Interviewer: The target is an Hpt domain-containing protein from Alphaproteobacteria: MIHWQRVTELRGEVGAENFDDVVELFIEEVQEVLARLHDSPALGTLEQDLHFLKGGALSLGFNGFGDLCQAGERQSAAGQAAAVDIDAIIRAFETSRDAFQAGLADRL

The starting nanobody, numbered sequentially along its chain, is: EVQLVESGGGLVQPGRSLTLSCAASGFTPILLEMGWYRQAPGKQRELVAAIVGGSIKYADSVKGRFTISRDNAKNSIYLQMNSLRPEDTALYYCAALFASSDRFYWGQGTQVTVSS

Here is the predicted structure of the unmutated complex.
Amino acid sequence: MIHWQRVTELRGEVGAENFDDVVELFIEEVQEVLARLHDSPALGTLEQDLHFLKGGALSLGFNGFGDLCQAGERQSAAGQAAAVDIDAIIRAFETSRDAFQAGLADRL
Amino acid sequence: EVQLVESGGGLVQPGRSLTLSCAASGFTPILLEMGWYRQAPGKQRELVAAIVGGSIKYADSVKGRFTISRDNAKNSIYLQMNSLRPEDTALYYCAALFASSDRFYWGQGTQVTVSS
């Protein structure tokens, strides 16, 4: 679900004092992209959007969410963009975000 | 190898403006985040401004005075610094994270000194 070694590496890279701001910025942008995909899907850009979301997932250590983004990216590249389950991707993000927030006190 | 090169620093009087530039050389991966950090002597490195996709974050101390912008065609970001104050004096670093990378890349920094 969460790759806590990656989270620790990110914190060290940006500095403990900047970590919350960097994480907040990534989460905010991921949420904005997911909201757009849900409300106004543009199948022509879905592959690129999912590629971006996959990159954000890797940066935050959200591996479960990242796997679904990768699967959707592959579906879009294969001409199957309409088959991508956006709601499942959104749920995976929300699950990952909640697990991340719950784990911060114990892991950092 | 990715390299970040900052420019535009210098000595300026309080109330004046500077524009910092940061260019990433030789890379093709999707850019996830670029940002400006600063470090004054004896202090920890502080996030000044960062951009991820369409989302932007500013430190409270610079909101309304500094503006970050990005030129994706040139793989560059800019920091427009208006109404400069002596407390803005610092070494300003550019940092970037790419989609295919598991670490941040950092420039060498450009000095901004605000003094009478």

Designer: All structures and outcomes here are computed predictions, with no experiment to confirm them.

Interviewer: The first trial changes the binder's D to R at position 102, in CDR3. What happens?

Designer: D102 makes a backbone hydrogen bond with target R6. The mutation is predicted to be severely damaging, and the complex has no reliable arrangement. A positive side chain beside R6 may be repelled.

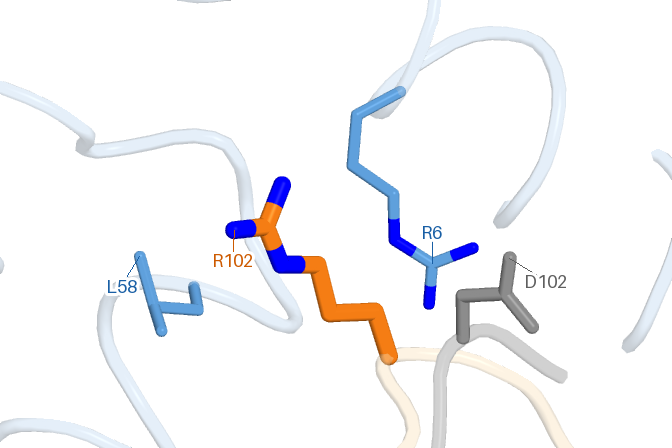
D to R at position 102, with the old side chain gray, the new one orange, and target R6 and L58 blue. In every panel, a dashed line is a polar contact in that particular model; the description keeps to bonds found in a majority of the models.

Interviewer: What about I to F at position 51, in CDR2?

Designer: I51 only grazes target L25. The variant is far inferior by the score and cannot be placed with confidence. So faint a contact doesn't explain that; the larger ring might disturb the nanobody's own packing.

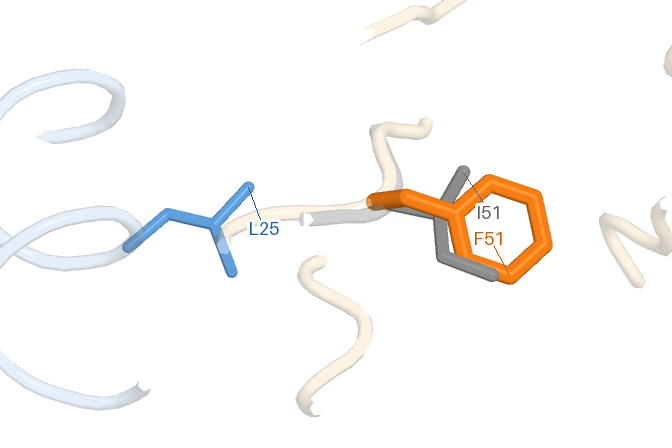
I to F at position 51, laid onto the parent's pose, near target L25.

Interviewer: And D to E at position 102?

Designer: This again replaces the aspartate bonded to target R6, and it is predicted to be tolerated, with no gain. The backbone bond survives, though binder S55 loses its hydrogen bond to target E32. Set against arginine, this suggests that charge matters more here than length. The parent sequence keeps D102.

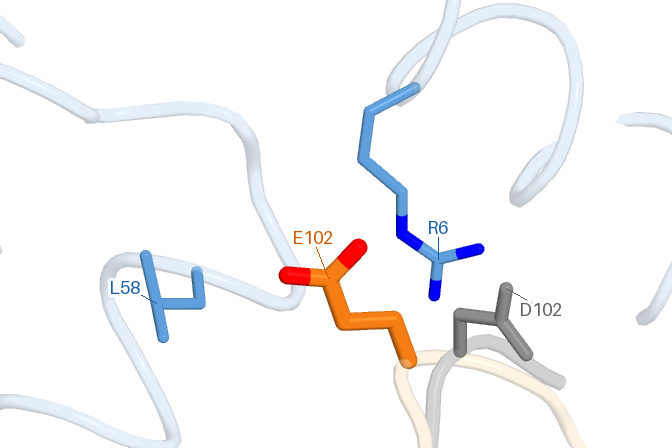
D to E at position 102, near target R6 and L58.

Interviewer: How does K to H at position 57 fare?

Designer: K57, in CDR2, lies against target D21 and L25 and forms salt bridges with D21 and E24. Histidine gives a poorer predicted binder. Its placement is uncertain, so I can't tell whether the lost charge or the ring's fit is responsible.

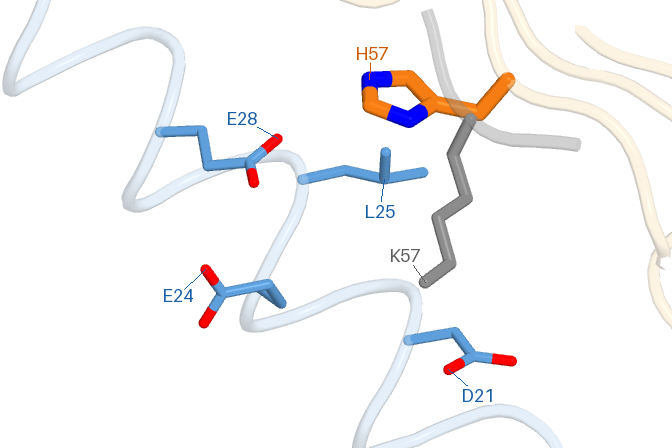
K to H at position 57, near target D21, E24, L25 and E28.

Interviewer: What does E to Y at position 33 do?

Designer: E33, in CDR1, rests on target F26. The score is essentially unchanged, so E33 stays. Tyrosine reaches target V22 and L25 as well as F26, but the broader contact brings no evident benefit.

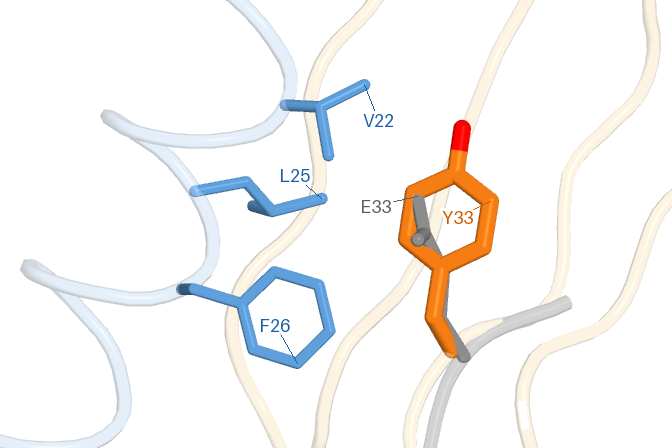
E to Y at position 33, near target V22, L25 and F26.

Interviewer: And V to N at position 52, in CDR2?

Designer: V52 sits against target L25, F26, E29 and F52. Asparagine is predicted to be highly damaging, leaving no dependable pose. That patch is mostly hydrophobic and probably offers a polar amide little in return for shedding its water.

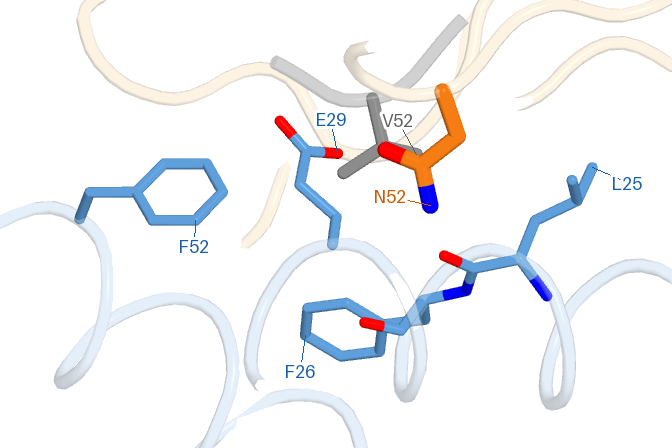
V to N at position 52, near target L25, F26, E29 and F52.

Interviewer: What follows from I to P at position 56?

Designer: I56, also in CDR2, has only marginal contact with target L25. The result is a much poorer predicted binder, with no trustworthy placement. Proline restricts the backbone and removes its hydrogen bond donor, which could distort the segment carrying binder S55 and K57.

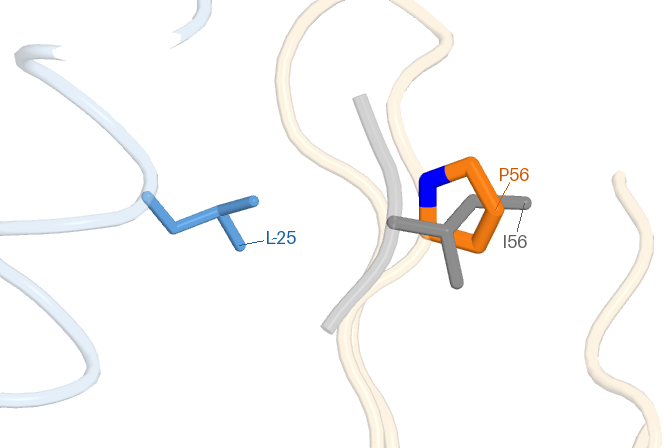
I to P at position 56, laid onto the parent's pose, near target L25.

Interviewer: In CDR3, what about F to R at position 104?

Designer: F104 lies against target L10, E13 and V14, with a backbone hydrogen bond to E13. By the score, arginine is greatly inferior, and no convincing complex emerges. Despite the nearby glutamate, the leucine and valine seem to call for a nonpolar partner.

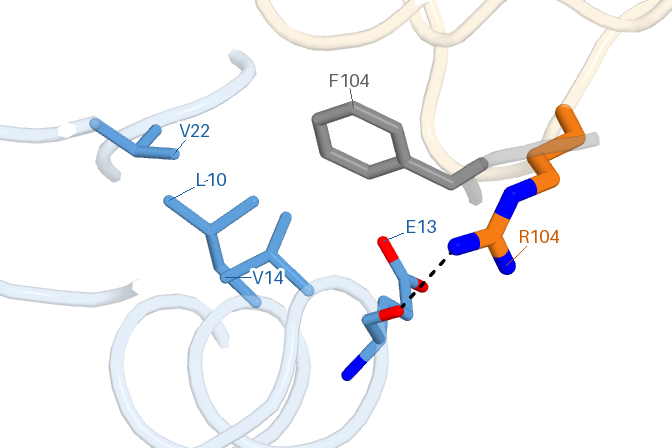
F to R at position 104, near target L10, E13, V14 and V22.

Interviewer: And next door, R to E at position 103?

Designer: R103 just brushes target R6 and E13. Reversing its charge is predicted to be very damaging, and the pose becomes unreliable. Repulsion from E13 is possible, though such light contacts don't establish it.

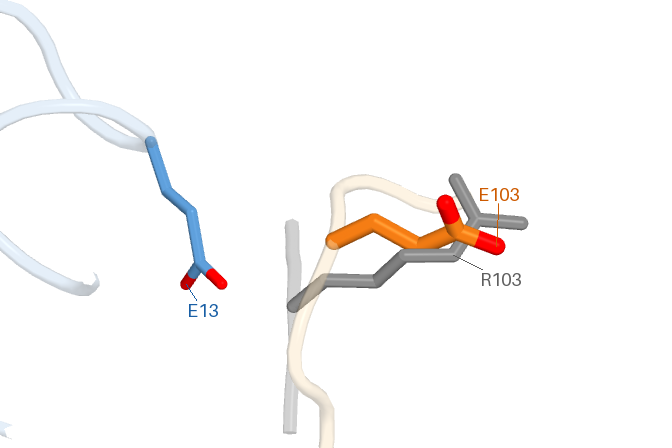
R to E at position 103, near target E13.

Interviewer: What happens with P to D at position 29, in CDR1?

Designer: P29 has no consistent contact with the target. This variant is a far better predicted binder and replaces the starting design as the parent sequence. D29 rests against target H51 and hydrogen bonds to it, while binder S55 loses its bond to target E32. The added polar anchor plausibly outweighs that loss.

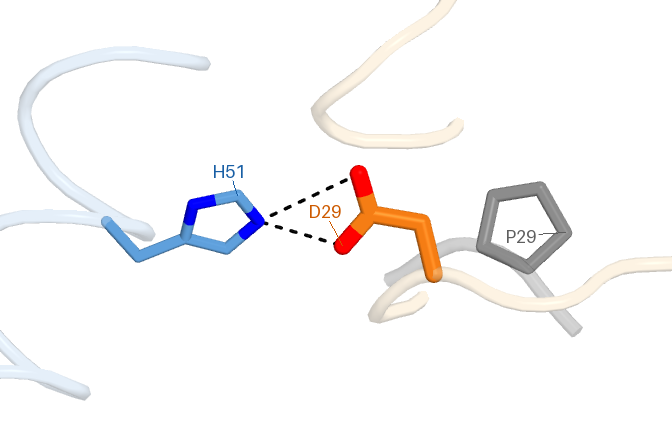
P to D at position 29, near target H51.

Interviewer: On that parent, how does L to D at position 32 do?

Designer: L32, in CDR1, contacts target F26, F52 and G55. Aspartate is far inferior by the score. It keeps only G55, although binder V52 picks up target F52. A short, charged side chain is probably a poor cover for those aromatic rings.

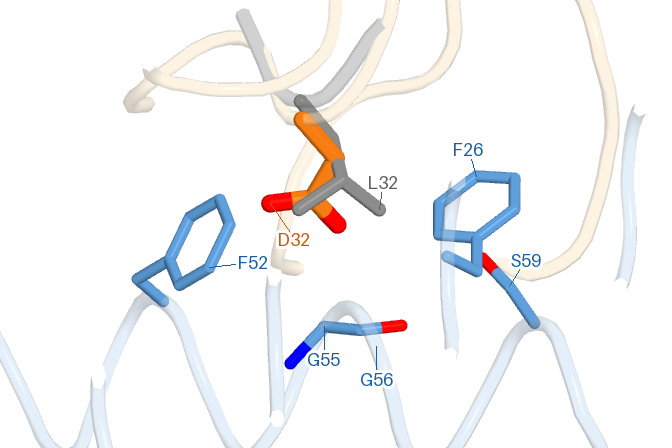
L to D at position 32, near target F26, F52 and G55.

Interviewer: What about K to W at position 57?

Designer: The lysine touches target D21 and L25 and pairs with the charges of D21 and E24. Tryptophan is predicted to be tolerated, but isn't carried forward. It keeps the packing without the salt bridges, so those appear dispensable. Perhaps its broad ring compensates in a way histidine's cannot.

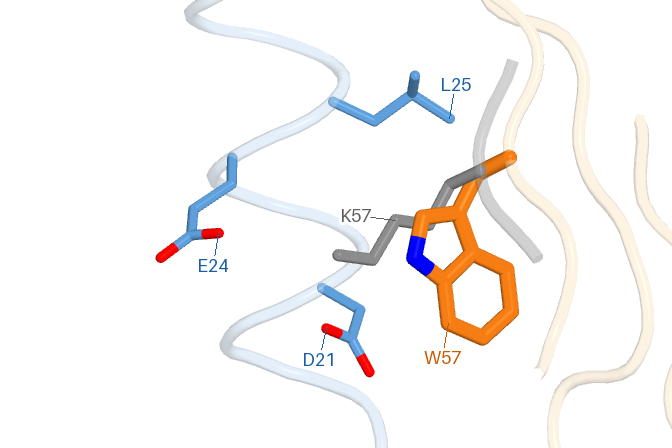
K to W at position 57, near target D21, E24 and L25.

Interviewer: And G to Y at position 53, in CDR2?

Designer: G53 scarcely meets target E29 and F52. The mutation yields a poorer predicted binder, even though tyrosine contacts target E29, V33 and F52 and hydrogen bonds to D49. Those gains don't explain the decline; the loop may need glycine's small size or flexibility.

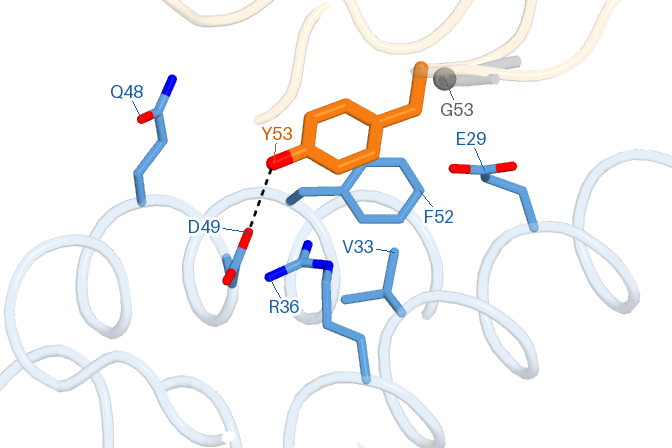
G to Y at position 53, near target E29, V33, D49 and F52.

Interviewer: What does D to N at position 29 do?

Designer: D29 holds target H51 through packing and a hydrogen bond. The amide is predicted to be damaging. N29 has no stable target contact, and binder L32 loses target F26. Since asparagine is about the same size, the negative charge probably matters, beyond simply replacing proline.

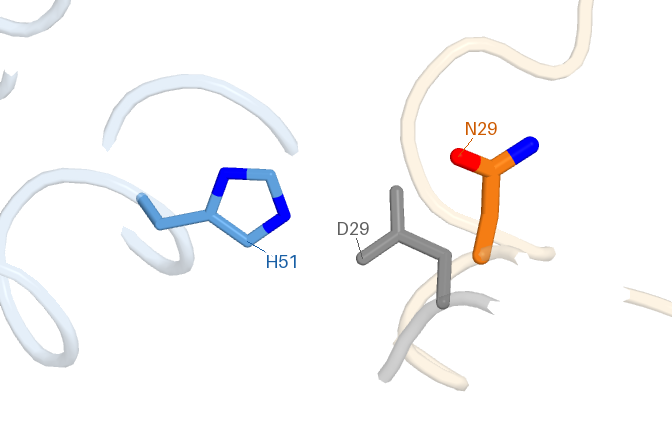
D to N at position 29, near target H51.

Interviewer: How about V to W at position 52?

Designer: In this parent, V52 touches target L25, F26 and E29. Tryptophan is superior by the score and joins the parent sequence. It retains those contacts and adds target F52, G56 and L60. Binder L32, E33 and L97 all give up target F26, while L97 gains target S59. The large ring seems to fill the hydrophobic patch more fully, consistent with polar asparagine faring badly.

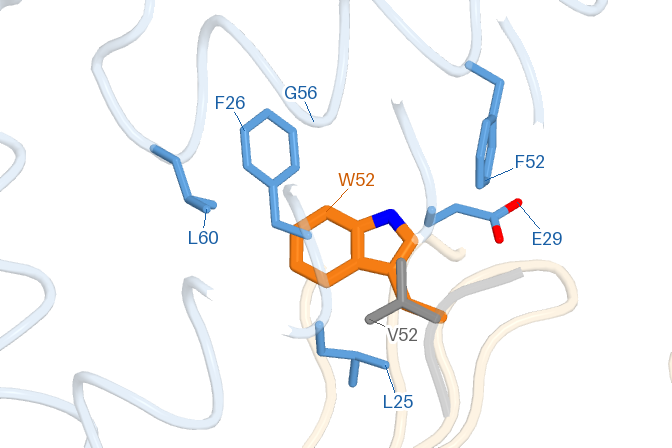
V to W at position 52, near target L25, F26, E29, F52, G56 and L60.

Interviewer: And E to V at position 33?

Designer: E33 now only skims target L25. Valine is predicted to be strongly damaging. It contacts target F26, as does binder L97, while binder W52 trades target L60 for V30. Binder R45 loses its backbone bond to target N18, and binder S55 its contact with target E28. Tyrosine was tolerated in an earlier parent, so I suspect an unfavorable shift around W52 more than the loss of charge.

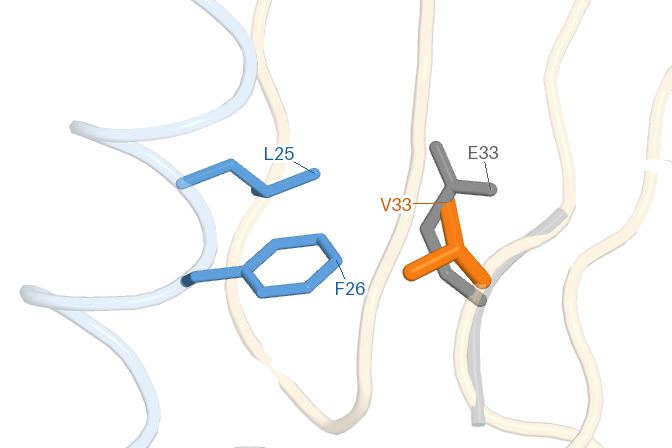
E to V at position 33, near target L25 and F26.

Interviewer: What comes of I to V at position 30, in CDR1?

Designer: I30 leans on target H51 and F52. The two versions score about equally, and isoleucine stays. Valine keeps only H51, suggesting that reaching F52 from here adds little in this parent.

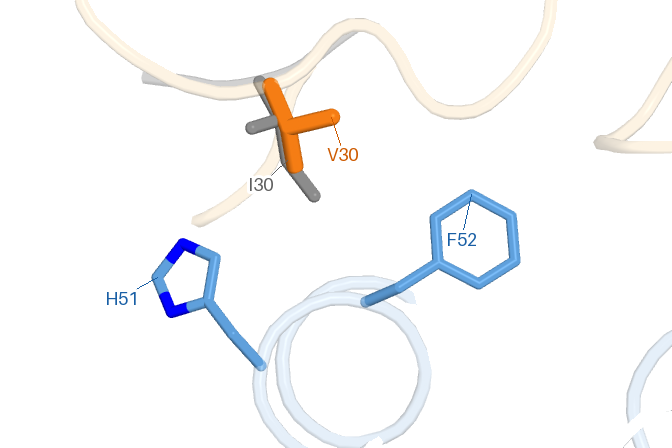
I to V at position 30, near target H51 and F52.

Interviewer: What about F to D at position 98, in CDR3?

Designer: F98 makes only glancing contact with target S59. The mutation is predicted to be advantageous and enters the parent sequence. D98 hardly touches S59 either, but binder D102 now packs against that serine and hydrogen bonds to it, while binder I30 loses target H51. The benefit looks indirect, perhaps through a resettling of CDR3.

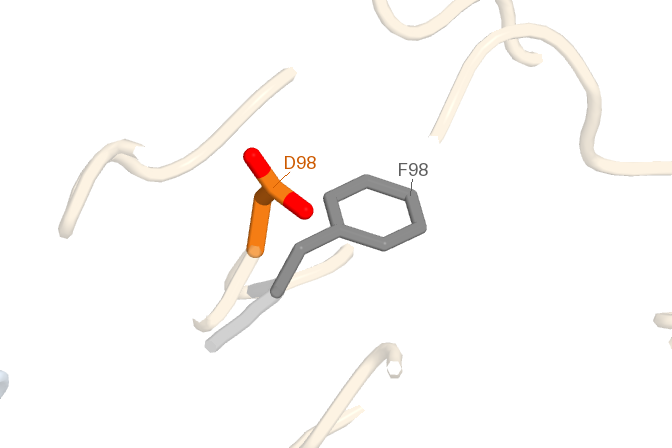
F to D at position 98, with no target residue close enough to draw.

Interviewer: And S to R at position 55, in CDR2?

Designer: S55 contacts target E28 and E29, with backbone and side-chain hydrogen bonds to E29. Arginine leaves the score about level and isn't kept. It preserves the packing but exchanges those bonds for salt bridges with target E28 and E32, apparently an even trade.

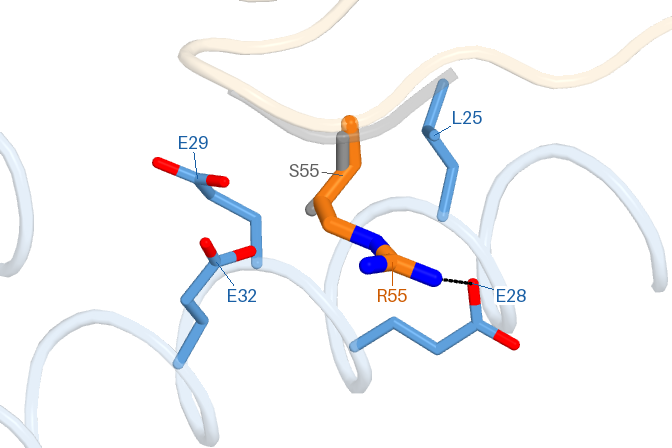
S to R at position 55, near target E28, E29 and E32.

Interviewer: Which variant ranks highest overall?

Designer: The one combining P to D at position 29, V to W at position 52 and F to D at position 98. It is a far better predicted binder than the start, with a confidently modelled interface: EVQLVESGGGLVQPGRSLTLSCAASGFTDILLEMGWYRQAPGKQRELVAAIWGGSIKYADSVKGRFTISRDNAKNSIYLQMNSLRPEDTALYYCAALDASSDRFYWGQGTQVTVSS

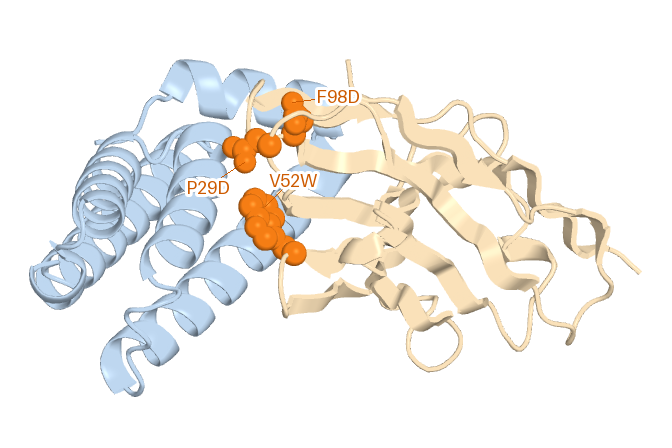
The final complex, with the target pale blue, the binder pale orange and side chains that differ from the start as orange spheres.

Interviewer: So what does this target want from a binder?

Designer: The predictions favor hydrophobic cover for its helices: a large aromatic at binder position 52 against target L25, F26, F52 and L60, leucine at 32 against target F52 and G55, and phenylalanine at 104 against target L10 and V14.

Around that core, they favor aspartate at binder position 29 for target H51, an acidic residue at 102 near target R6 and S59, and aspartate at 98, probably for the loop's sake. Facing the target's acidic stretch, binder position 55 accepts serine or arginine, and 57 lysine or tryptophan. Binder framework residues Y37, Q44, R45 and L47 meet the target around E17 and N18, though no trial probes them.

In the binder, the predictions argue against polar or charged replacements at 32, 52 and 104, charge reversals at 102 and 103, valine at 33 and histidine at 57. They also disfavor added bulk at 51 or 53 and proline at 56, where CDR2 hardly touches the target but may depend on those residues for its shape.